The binder covers a mostly helical surface of a bacterial PspA/IM30 family protein, where lysines, an arginine and several acidic residues lie among alanines and other nonpolar side chains.

Target sequence: MSDLDKMRKKVRKLQLRAAIAKMALQDLVEGLPGKWADIQEVAEKTQAVNAELDVAKRELASMKNLG

Starting antibody Fv: VH: EVQLVESGGGLVQPGGSLRLSCAASGFTFSDYFMNWVRQAPGKGLEWVGEIKNKAKSYTTHYAESVKGRFTISRDDSKNSLYLQMNSLKTEDTAVYYCARDFNNGPPVNGGDRDVNPWGQGTTVTVSS VL: DIVMTQTPLSLSVTPGQPASISCKSSQSVERGGFIIYLNWVLQKPGQSPQRLIYEASMQDSGVPDRFSGSGSGTDFTLKISRVEAEDVGVYYCMQSLKNGTFGQGTKLEIK

Co-folded model of the target and the binder:
């Protein structure tokens, strides 16, 4: 598998995880105040996966420009 | 380059004490939670404990097998992690590794979650 | 006190063939509906441990594509699509939700 194909696959996987994180954040909101103890962890992990996705997208764009 | 280097291992008698160190470089050590993991000769990996960062009040947690005898500490100004081992038992004989947080703790920009550095280990032998 | 149970404990594989390792936890290692505190760690002979997979399915940097992880809740699997000689070693699942716990390890050998 080429480096470009590996990066495309990584971006797709991160996009799916980011979508799942968004749904979890929405479910958290719907479950407040009862789910209050999950707020910090869900928010931190949602931020982390989206930051990782952003980095991967920029790296993928950089690789395409060298082609 | 991200590196963790353990030191301080040696031979000690049962009931003795030993202090292990882990020197970190190539990353912002103060941002991360850190772990100690050990491996007895011919056995599997055993988690020893963790220490969190300043934002989490340096909270520590320990495996039941070492609780009350081992103390994890850190000095962020020296990029160093420590394991103080007291009342040592023969069962504590192992290679001791330091490792960065398994939960991909809080790097500010997300570019580091897919890196989990471990040191080379330092050997502790508890024997009469 | 989350117990991690791996099967099999030993695996002998012909080069080029697939391998699969199961890990079961005594309670869910998933929180918040998507956070999975499950890691796979490889220790090659004579080397320090190295993480392969985090959050059940995400590959660490530099890990070959032939390694994949899956699962949720209490049931997790590591697959190697085509085993190579360099893959020999002991594979551990490890939960990082509460006070870290490793499985017993699965020794992979080349037949």

Nothing here is measured in a lab: structures and outcomes alike are computed. Binder residues are marked VH or VL and numbered sequentially along each chain; unmarked residues are the target's. Each step makes its substitutions in the best design so far.

Problem: Does VL F34→D / VL Y37→R leave predicted binding unchanged?

Solution: No, predicted binding goes down. VL F34 rests against the target's I20, A21, A24 and K45, and VL Y37 hydrogen-bonds to E41. With both rings replaced by charged groups, no reliable pose emerges. Aspartate probably suits that largely nonpolar patch poorly, but either substitution could be responsible.

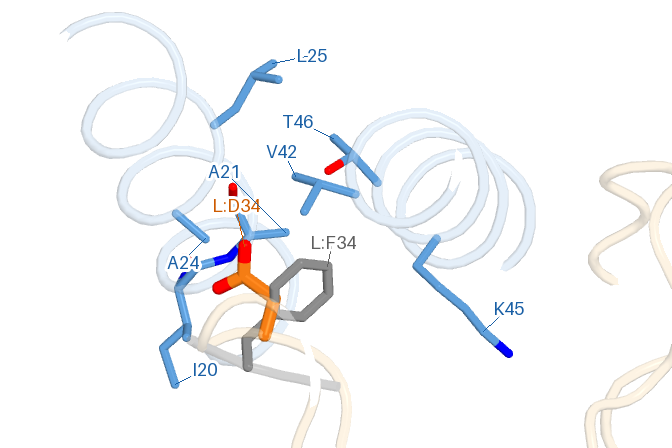
VL F34→D laid onto the earlier pose, with the old side chain gray, the new one orange and target residues, including I20, A21, A24 and K45, blue. The close-ups each come from a single predicted structure, whose polar contacts are dashed; the text goes by what most predictions agree on, which may be fewer bonds.

Problem: If we swap in VL N99→G, is the binder expected to hold the target any differently?

Solution: Not really; the predicted hold is about the same, and the substitution is not kept. Neither residue makes a consistent target contact from this CDR-H3-independent position in CDR-L3, which may be why losing the side chain matters little.

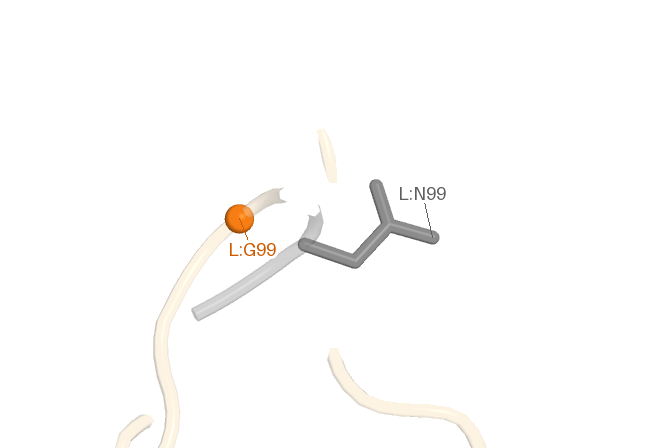
VL N99→G, with no target residue near enough to draw.

Problem: Does predicted binding rise after VL I35→H?

Solution: No, it is predicted to fall. VL I35, in CDR-L1, lies against E41 and K45, whereas the histidine variant cannot be placed with confidence. Isoleucine may fit the hydrocarbon stems of these charged residues better than a polar ring does.

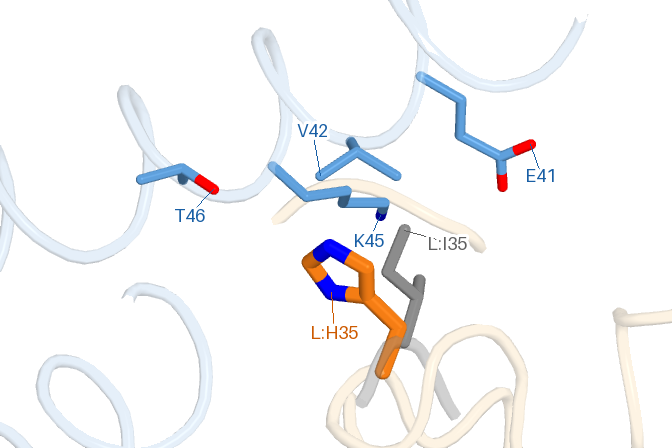
VL I35→H beside target E41, V42, K45 and T46.

Problem: Is VH G110→Y / VH D114→W / VL M58→Q predicted to be affinity-enhancing, affinity-reducing or neutral?

Solution: Affinity-reducing, by prediction. In CDR-H3, VH G110 grazes A51 and E52, and VH D114 forms a salt bridge with K10. In CDR-L2, VL M58 lies across K13, L14 and R17. The variant adds bulk, removes a charge and makes a packing residue polar. Its pose is uncertain, and these effects cannot be separated.

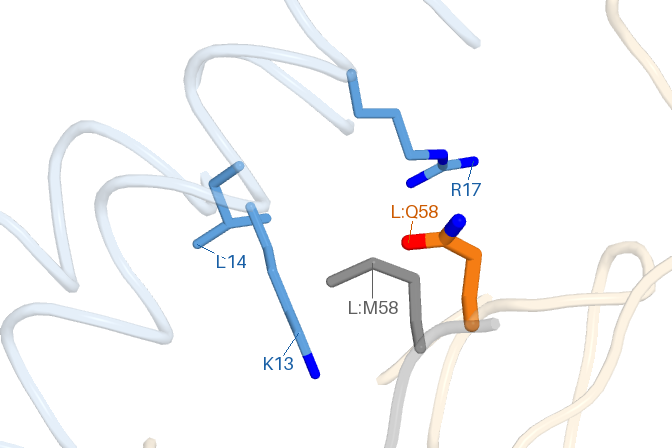
VL M58→Q beside target K13, L14 and R17.

Problem: Would VL R31→L / VL G32→A / VL M58→I improve on the best design so far?

Solution: No, it is a predicted setback. Leucine cannot replace the salt bridges from VL R31 to D38 and E41, a plausible cost. However, VL G32, which skims A24 and V42, and the packing residue VL M58 change too, and there is no dependable pose to inspect.

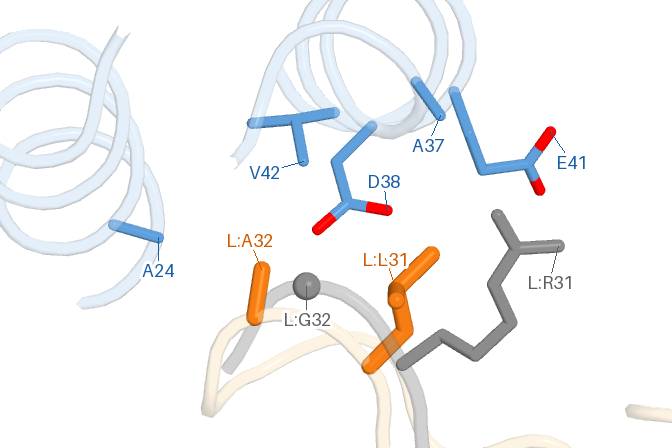
VL R31→L / VL G32→A near target A24, D38, E41 and V42.

Problem: Is predicted binding diminished by VH R113→L / VL G33→A / VL Y54→P?

Solution: Yes, it is modelled as diminished. VH R113 lies against A48 and salt-bridges to E52, the framework residue VL Y54 hydrogen-bonds to that same glutamate, and VL G33 just reaches I20. The variant's placement is unresolved, but neither a leucine nor a proline side chain can offer E52 those polar bonds.

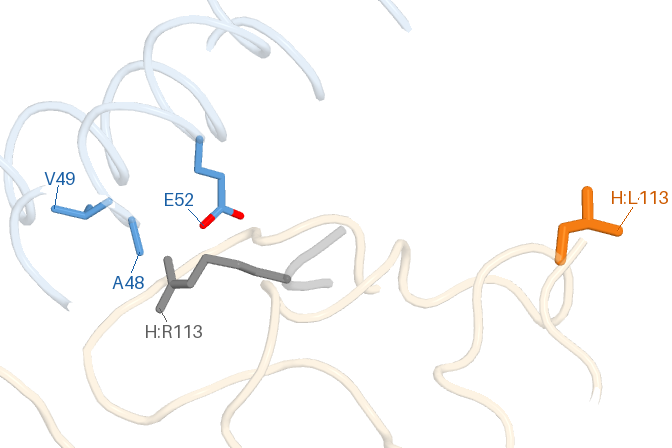
VH R113→L laid onto the earlier pose, near target A48, V49 and E52.

Problem: Does VL F34→L leave computed binding where it is?

Solution: No, computed binding drops. Phenylalanine covers I20, A21, A24 and K45, while the leucine variant has no trustworthy pose. Since leucine is also nonpolar, the patch seems to need the ring's size or flat shape as well.

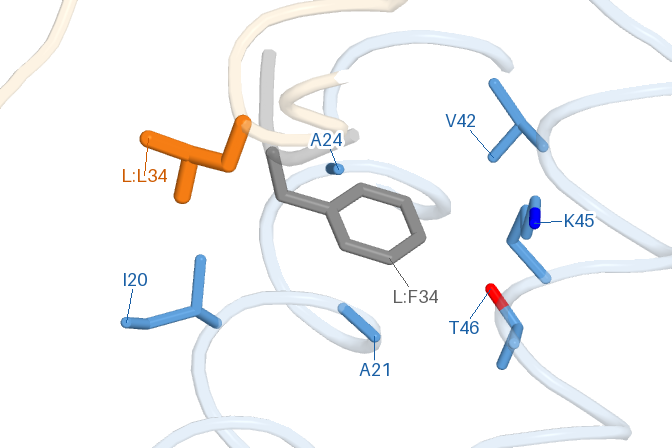
VL F34→L laid onto the earlier pose, near target I20, A21, A24 and K45.

Problem: With VL Y37→F swapped in, does the modelled hold on the target change?

Solution: Yes, the binder is predicted to lose hold. The substitution removes only the hydroxyl that bonds to E41, yet the complex is no longer confidently placed. That hydrogen bond probably helps to position CDR-L1.

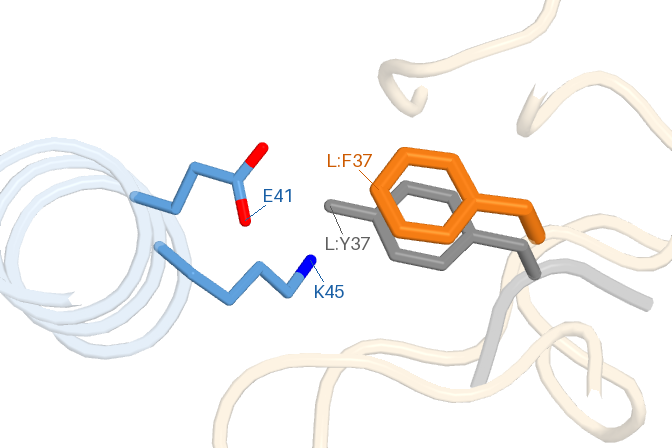
VL Y37→F beside target E41 and K45.

Problem: Is binding expected to rise after VH K56→T / VL R31→N / VL M58→Y?

Solution: No, it is expected to fall. VH K56, in CDR-H2, only brushes Q40 and E44, while VL R31 pairs with D38 and E41, and VL M58 covers K13, L14 and R17. Losing the arginine's charge is again a suspect, though the accompanying substitutions and an uncertain pose leave the cause open.

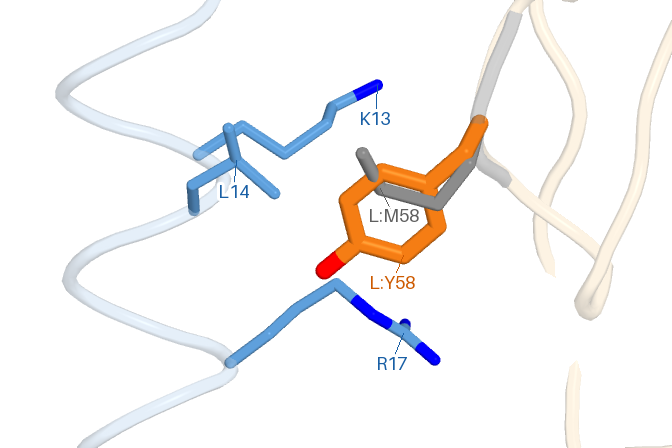
VL M58→Y laid onto the earlier pose, near target K13, L14 and R17.

Problem: Does VH R113→E count as enhancing, reducing or neutral for predicted affinity?

Solution: It reduces predicted affinity. The arginine sits close to the like-charged K45 but forms a salt bridge with E52. Glutamate yields no clear pose, and the likely reason is that it turns attraction to E52 into repulsion, outweighing any relief near K45.

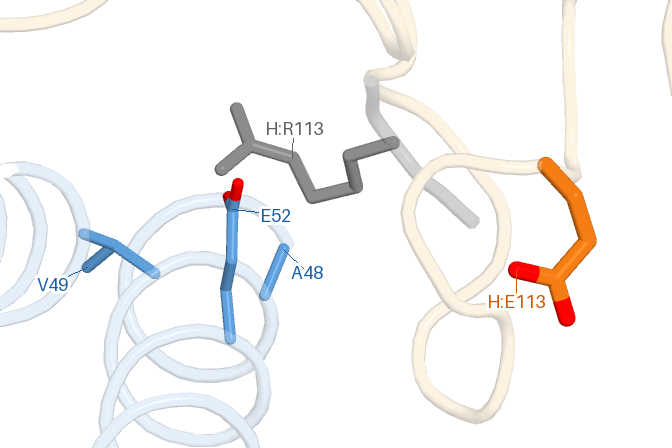
VH R113→E laid onto the earlier pose, near target A48, V49 and E52.

Problem: Would trading the best design so far for VH R113→Y / VL G33→L / VL M58→D be an improvement?

Solution: No, the prediction is a setback, so the starting design stays. The variant gives up the charge that pairs with E52, adds bulk near I20 and replaces the methionine lying on K13, L14 and R17 with a short acid. Any of these might hurt, and its new contacts cannot be read reliably.

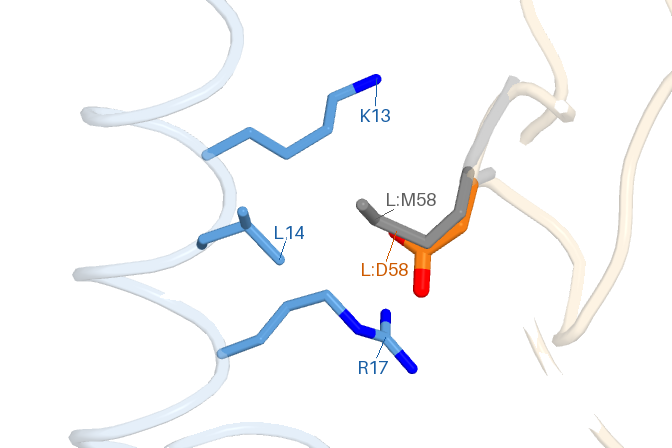
VL M58→D laid onto the earlier pose, near target K13, L14 and R17.

Problem: Is modelled binding diminished in VL G32→A / VL Y54→H / VL M58→F?

Solution: No; modelled binding is enhanced, and all three substitutions carry forward. VL A32 skims A24 and V42 as glycine does. VL H54 hydrogen-bonds to R17 in place of tyrosine's bond to E52. VL F58 retains packing against K13 and R17, though not L14. A flat ring may suit those long side chains, but this step credits no single substitution.

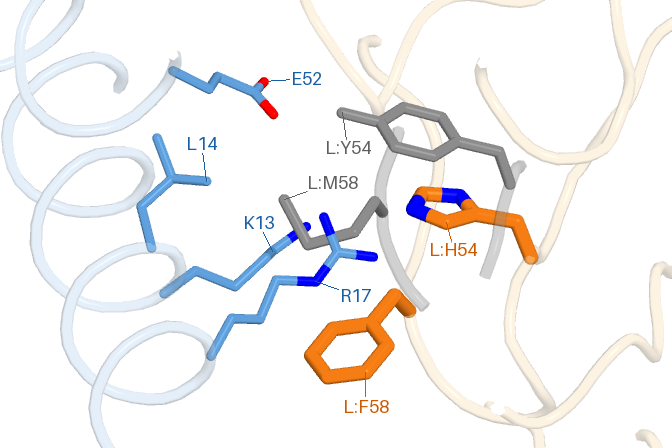
VL M58→F / VL Y54→H among target K13, L14, R17 and E52.

Problem: Does VH G110→F / VL H54→E / VL Q59→Y leave predicted binding unchanged?

Solution: No, predicted binding declines. VH G110 lightly touches A51, E52 and V55, VL H54 bonds to R17, and VL Q59 grazes K13. The new rings might crowd the interface, but without a credible pose the contacts cannot explain the loss.

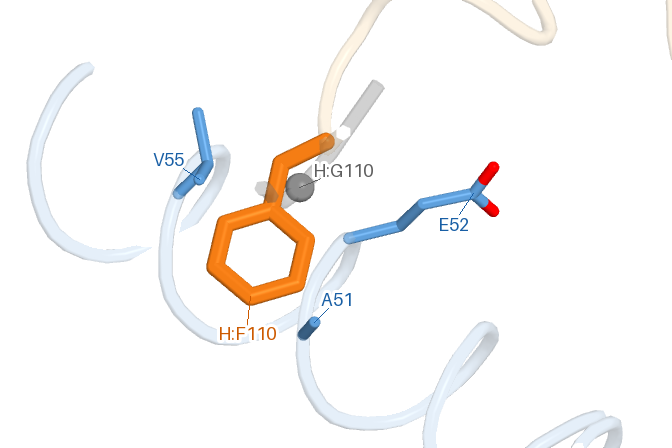
VH G110→F beside target A51, E52 and V55.

Problem: If we swap in VH K56→N / VH D114→Y / VL F34→I, does the predicted hold differ?

Solution: Yes, the predicted hold is far weaker. In the best design so far, VH K56 salt-bridges to E44 and VH D114 to K13 and R17, while VL F34 covers I20, A21, A24, V42 and K45. Both charges and the ring disappear together, leaving no convincing pose and no way to divide the blame.

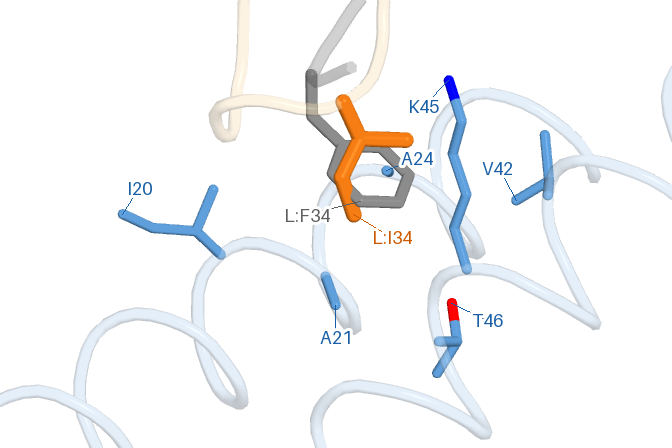
VL F34→I near target I20, A21, A24, V42 and K45.

Problem: Does computed binding rise after VL S57→D?

Solution: Yes, computed binding rises sharply, and the substitution is kept. The serine has no lasting target contact in the preceding design. Aspartate settles against K13, makes a backbone hydrogen bond with it and forms a salt bridge with R17. A negative charge in CDR-L2 appears to complement this basic stretch of helix.

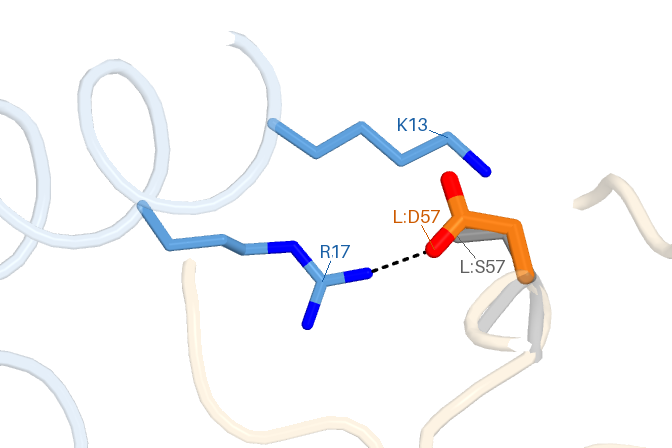
VL S57→D near target K13 and R17, with the old binder laid onto the new pose.

Problem: Is VH N103→S / VL H54→Y expected to enhance affinity, reduce it or be neutral?

Solution: It enhances predicted affinity, and both substitutions are kept. VH N103 only brushes K45 at this point, whereas serine makes a backbone hydrogen bond to it. VL H54 no longer has a consistent contact, and the restored tyrosine lies against E52 and hydrogen-bonds to it. VL F34 also gains contact with V49. The interface may seat more snugly, through either substitution or both.

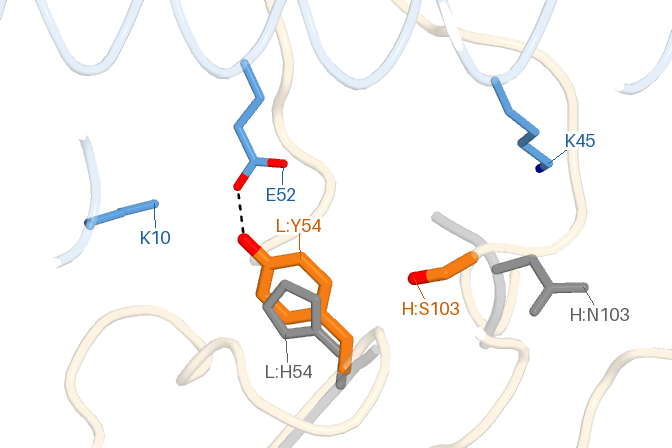
VL H54→Y / VH N103→S with target K10, K45 and E52.

Problem: Would VL F34→K improve on the best design so far?

Solution: No, it is a large predicted setback. Phenylalanine spans I20, A21, A24, K45, T46 and V49 and makes a backbone hydrogen bond to R17. Lysine rests only against R17 and I20, and both VL R31 and VL I35 lose their packing against E41. The ring seems to fill the nonpolar patch and steady the surrounding loop.

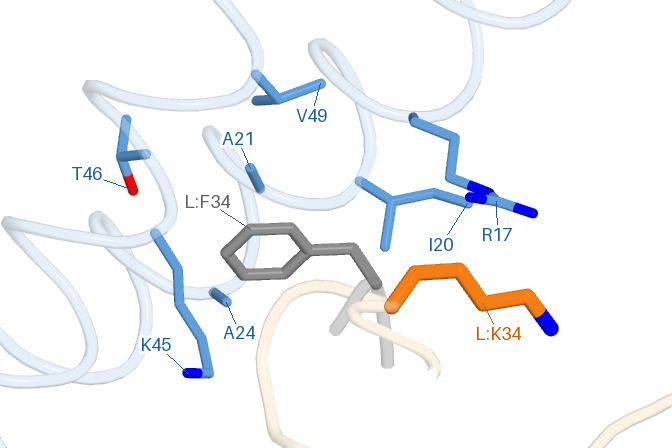
VL F34→K near target R17, I20, A21, A24, K45 and V49.

Problem: Is predicted binding diminished in VH N104→F / VL D57→I?

Solution: Yes, predicted binding is greatly diminished, and neither substitution is kept. VH F104 trades a backbone hydrogen bond to K45 for packing against K45 and A48. VL I57 keeps the K13 contacts and touches R17 but cannot salt-bridge to it. Elsewhere, VH R113 and VH D114 lose their bridges to E52 and K10, VH V108 meets A51, and VL F34 gains packing with R17 while leaving V49. The added packing apparently cannot repay the lost polar bonds, though neither substitution is tested alone.

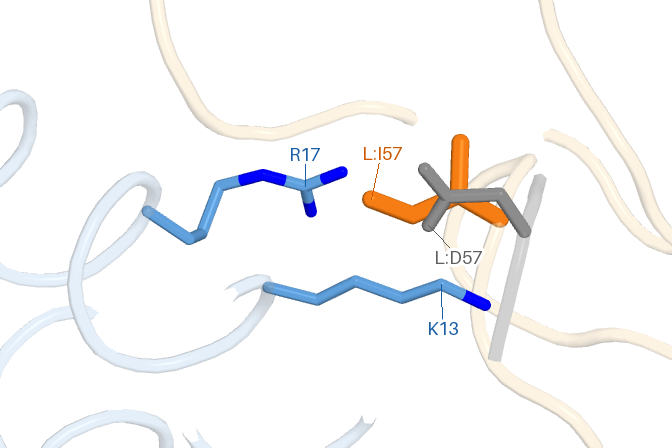
VL D57→I beside target K13 and R17.

The best design overall carries VH N103→S / VL G32→A / VL S57→D / VL M58→F, with VL Y54 restored. It is predicted to bind far better than the start, and its interface is modelled with confidence.

Final sequence: VH: EVQLVESGGGLVQPGGSLRLSCAASGFTFSDYFMNWVRQAPGKGLEWVGEIKNKAKSYTTHYAESVKGRFTISRDDSKNSLYLQMNSLKTEDTAVYYCARDFSNGPPVNGGDRDVNPWGQGTTVTVSS VL: DIVMTQTPLSLSVTPGQPASISCKSSQSVERAGFIIYLNWVLQKPGQSPQRLIYEADFQDSGVPDRFSGSGSGTDFTLKISRVEAEDVGVYYCMQSLKNGTFGQGTKLEIK

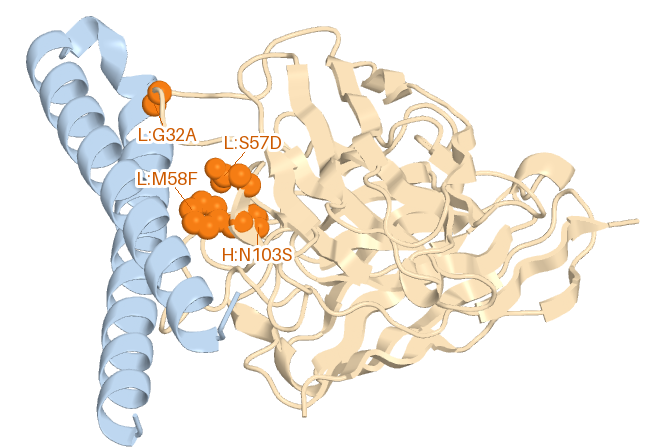
The whole final complex, with the target pale blue, the binder pale orange and side chains that differ from the start as orange spheres.

Against this target, the predictions favor an aromatic anchor surrounded by matched charges. The anchor is VL F34, on the patch around I20, A21, A24 and V49. Beside it, they favor nonpolar VL I35 along E41 and K45, and the hydroxyl of VL Y37 for E41.

The basic stretch of K10, K13 and R17 is best met by acids. VL D57 has the clearest evidence, while VL E55 and VH D114 also form salt bridges there and VL F58 packs alongside. The target's acids are met by positive charges and hydrogen-bond donors: VH R113 and VL Y54 at E52, VL R31 at D38 and E41, and VH K56 at E44. Of these four, only VH R113 is tested alone. Small polar VH S103 and VH N104 add backbone hydrogen bonds to K45.

The predictions argue against shrinking or charging the anchor, placing an acid opposite E52, and giving up salt bridges for nonpolar bulk.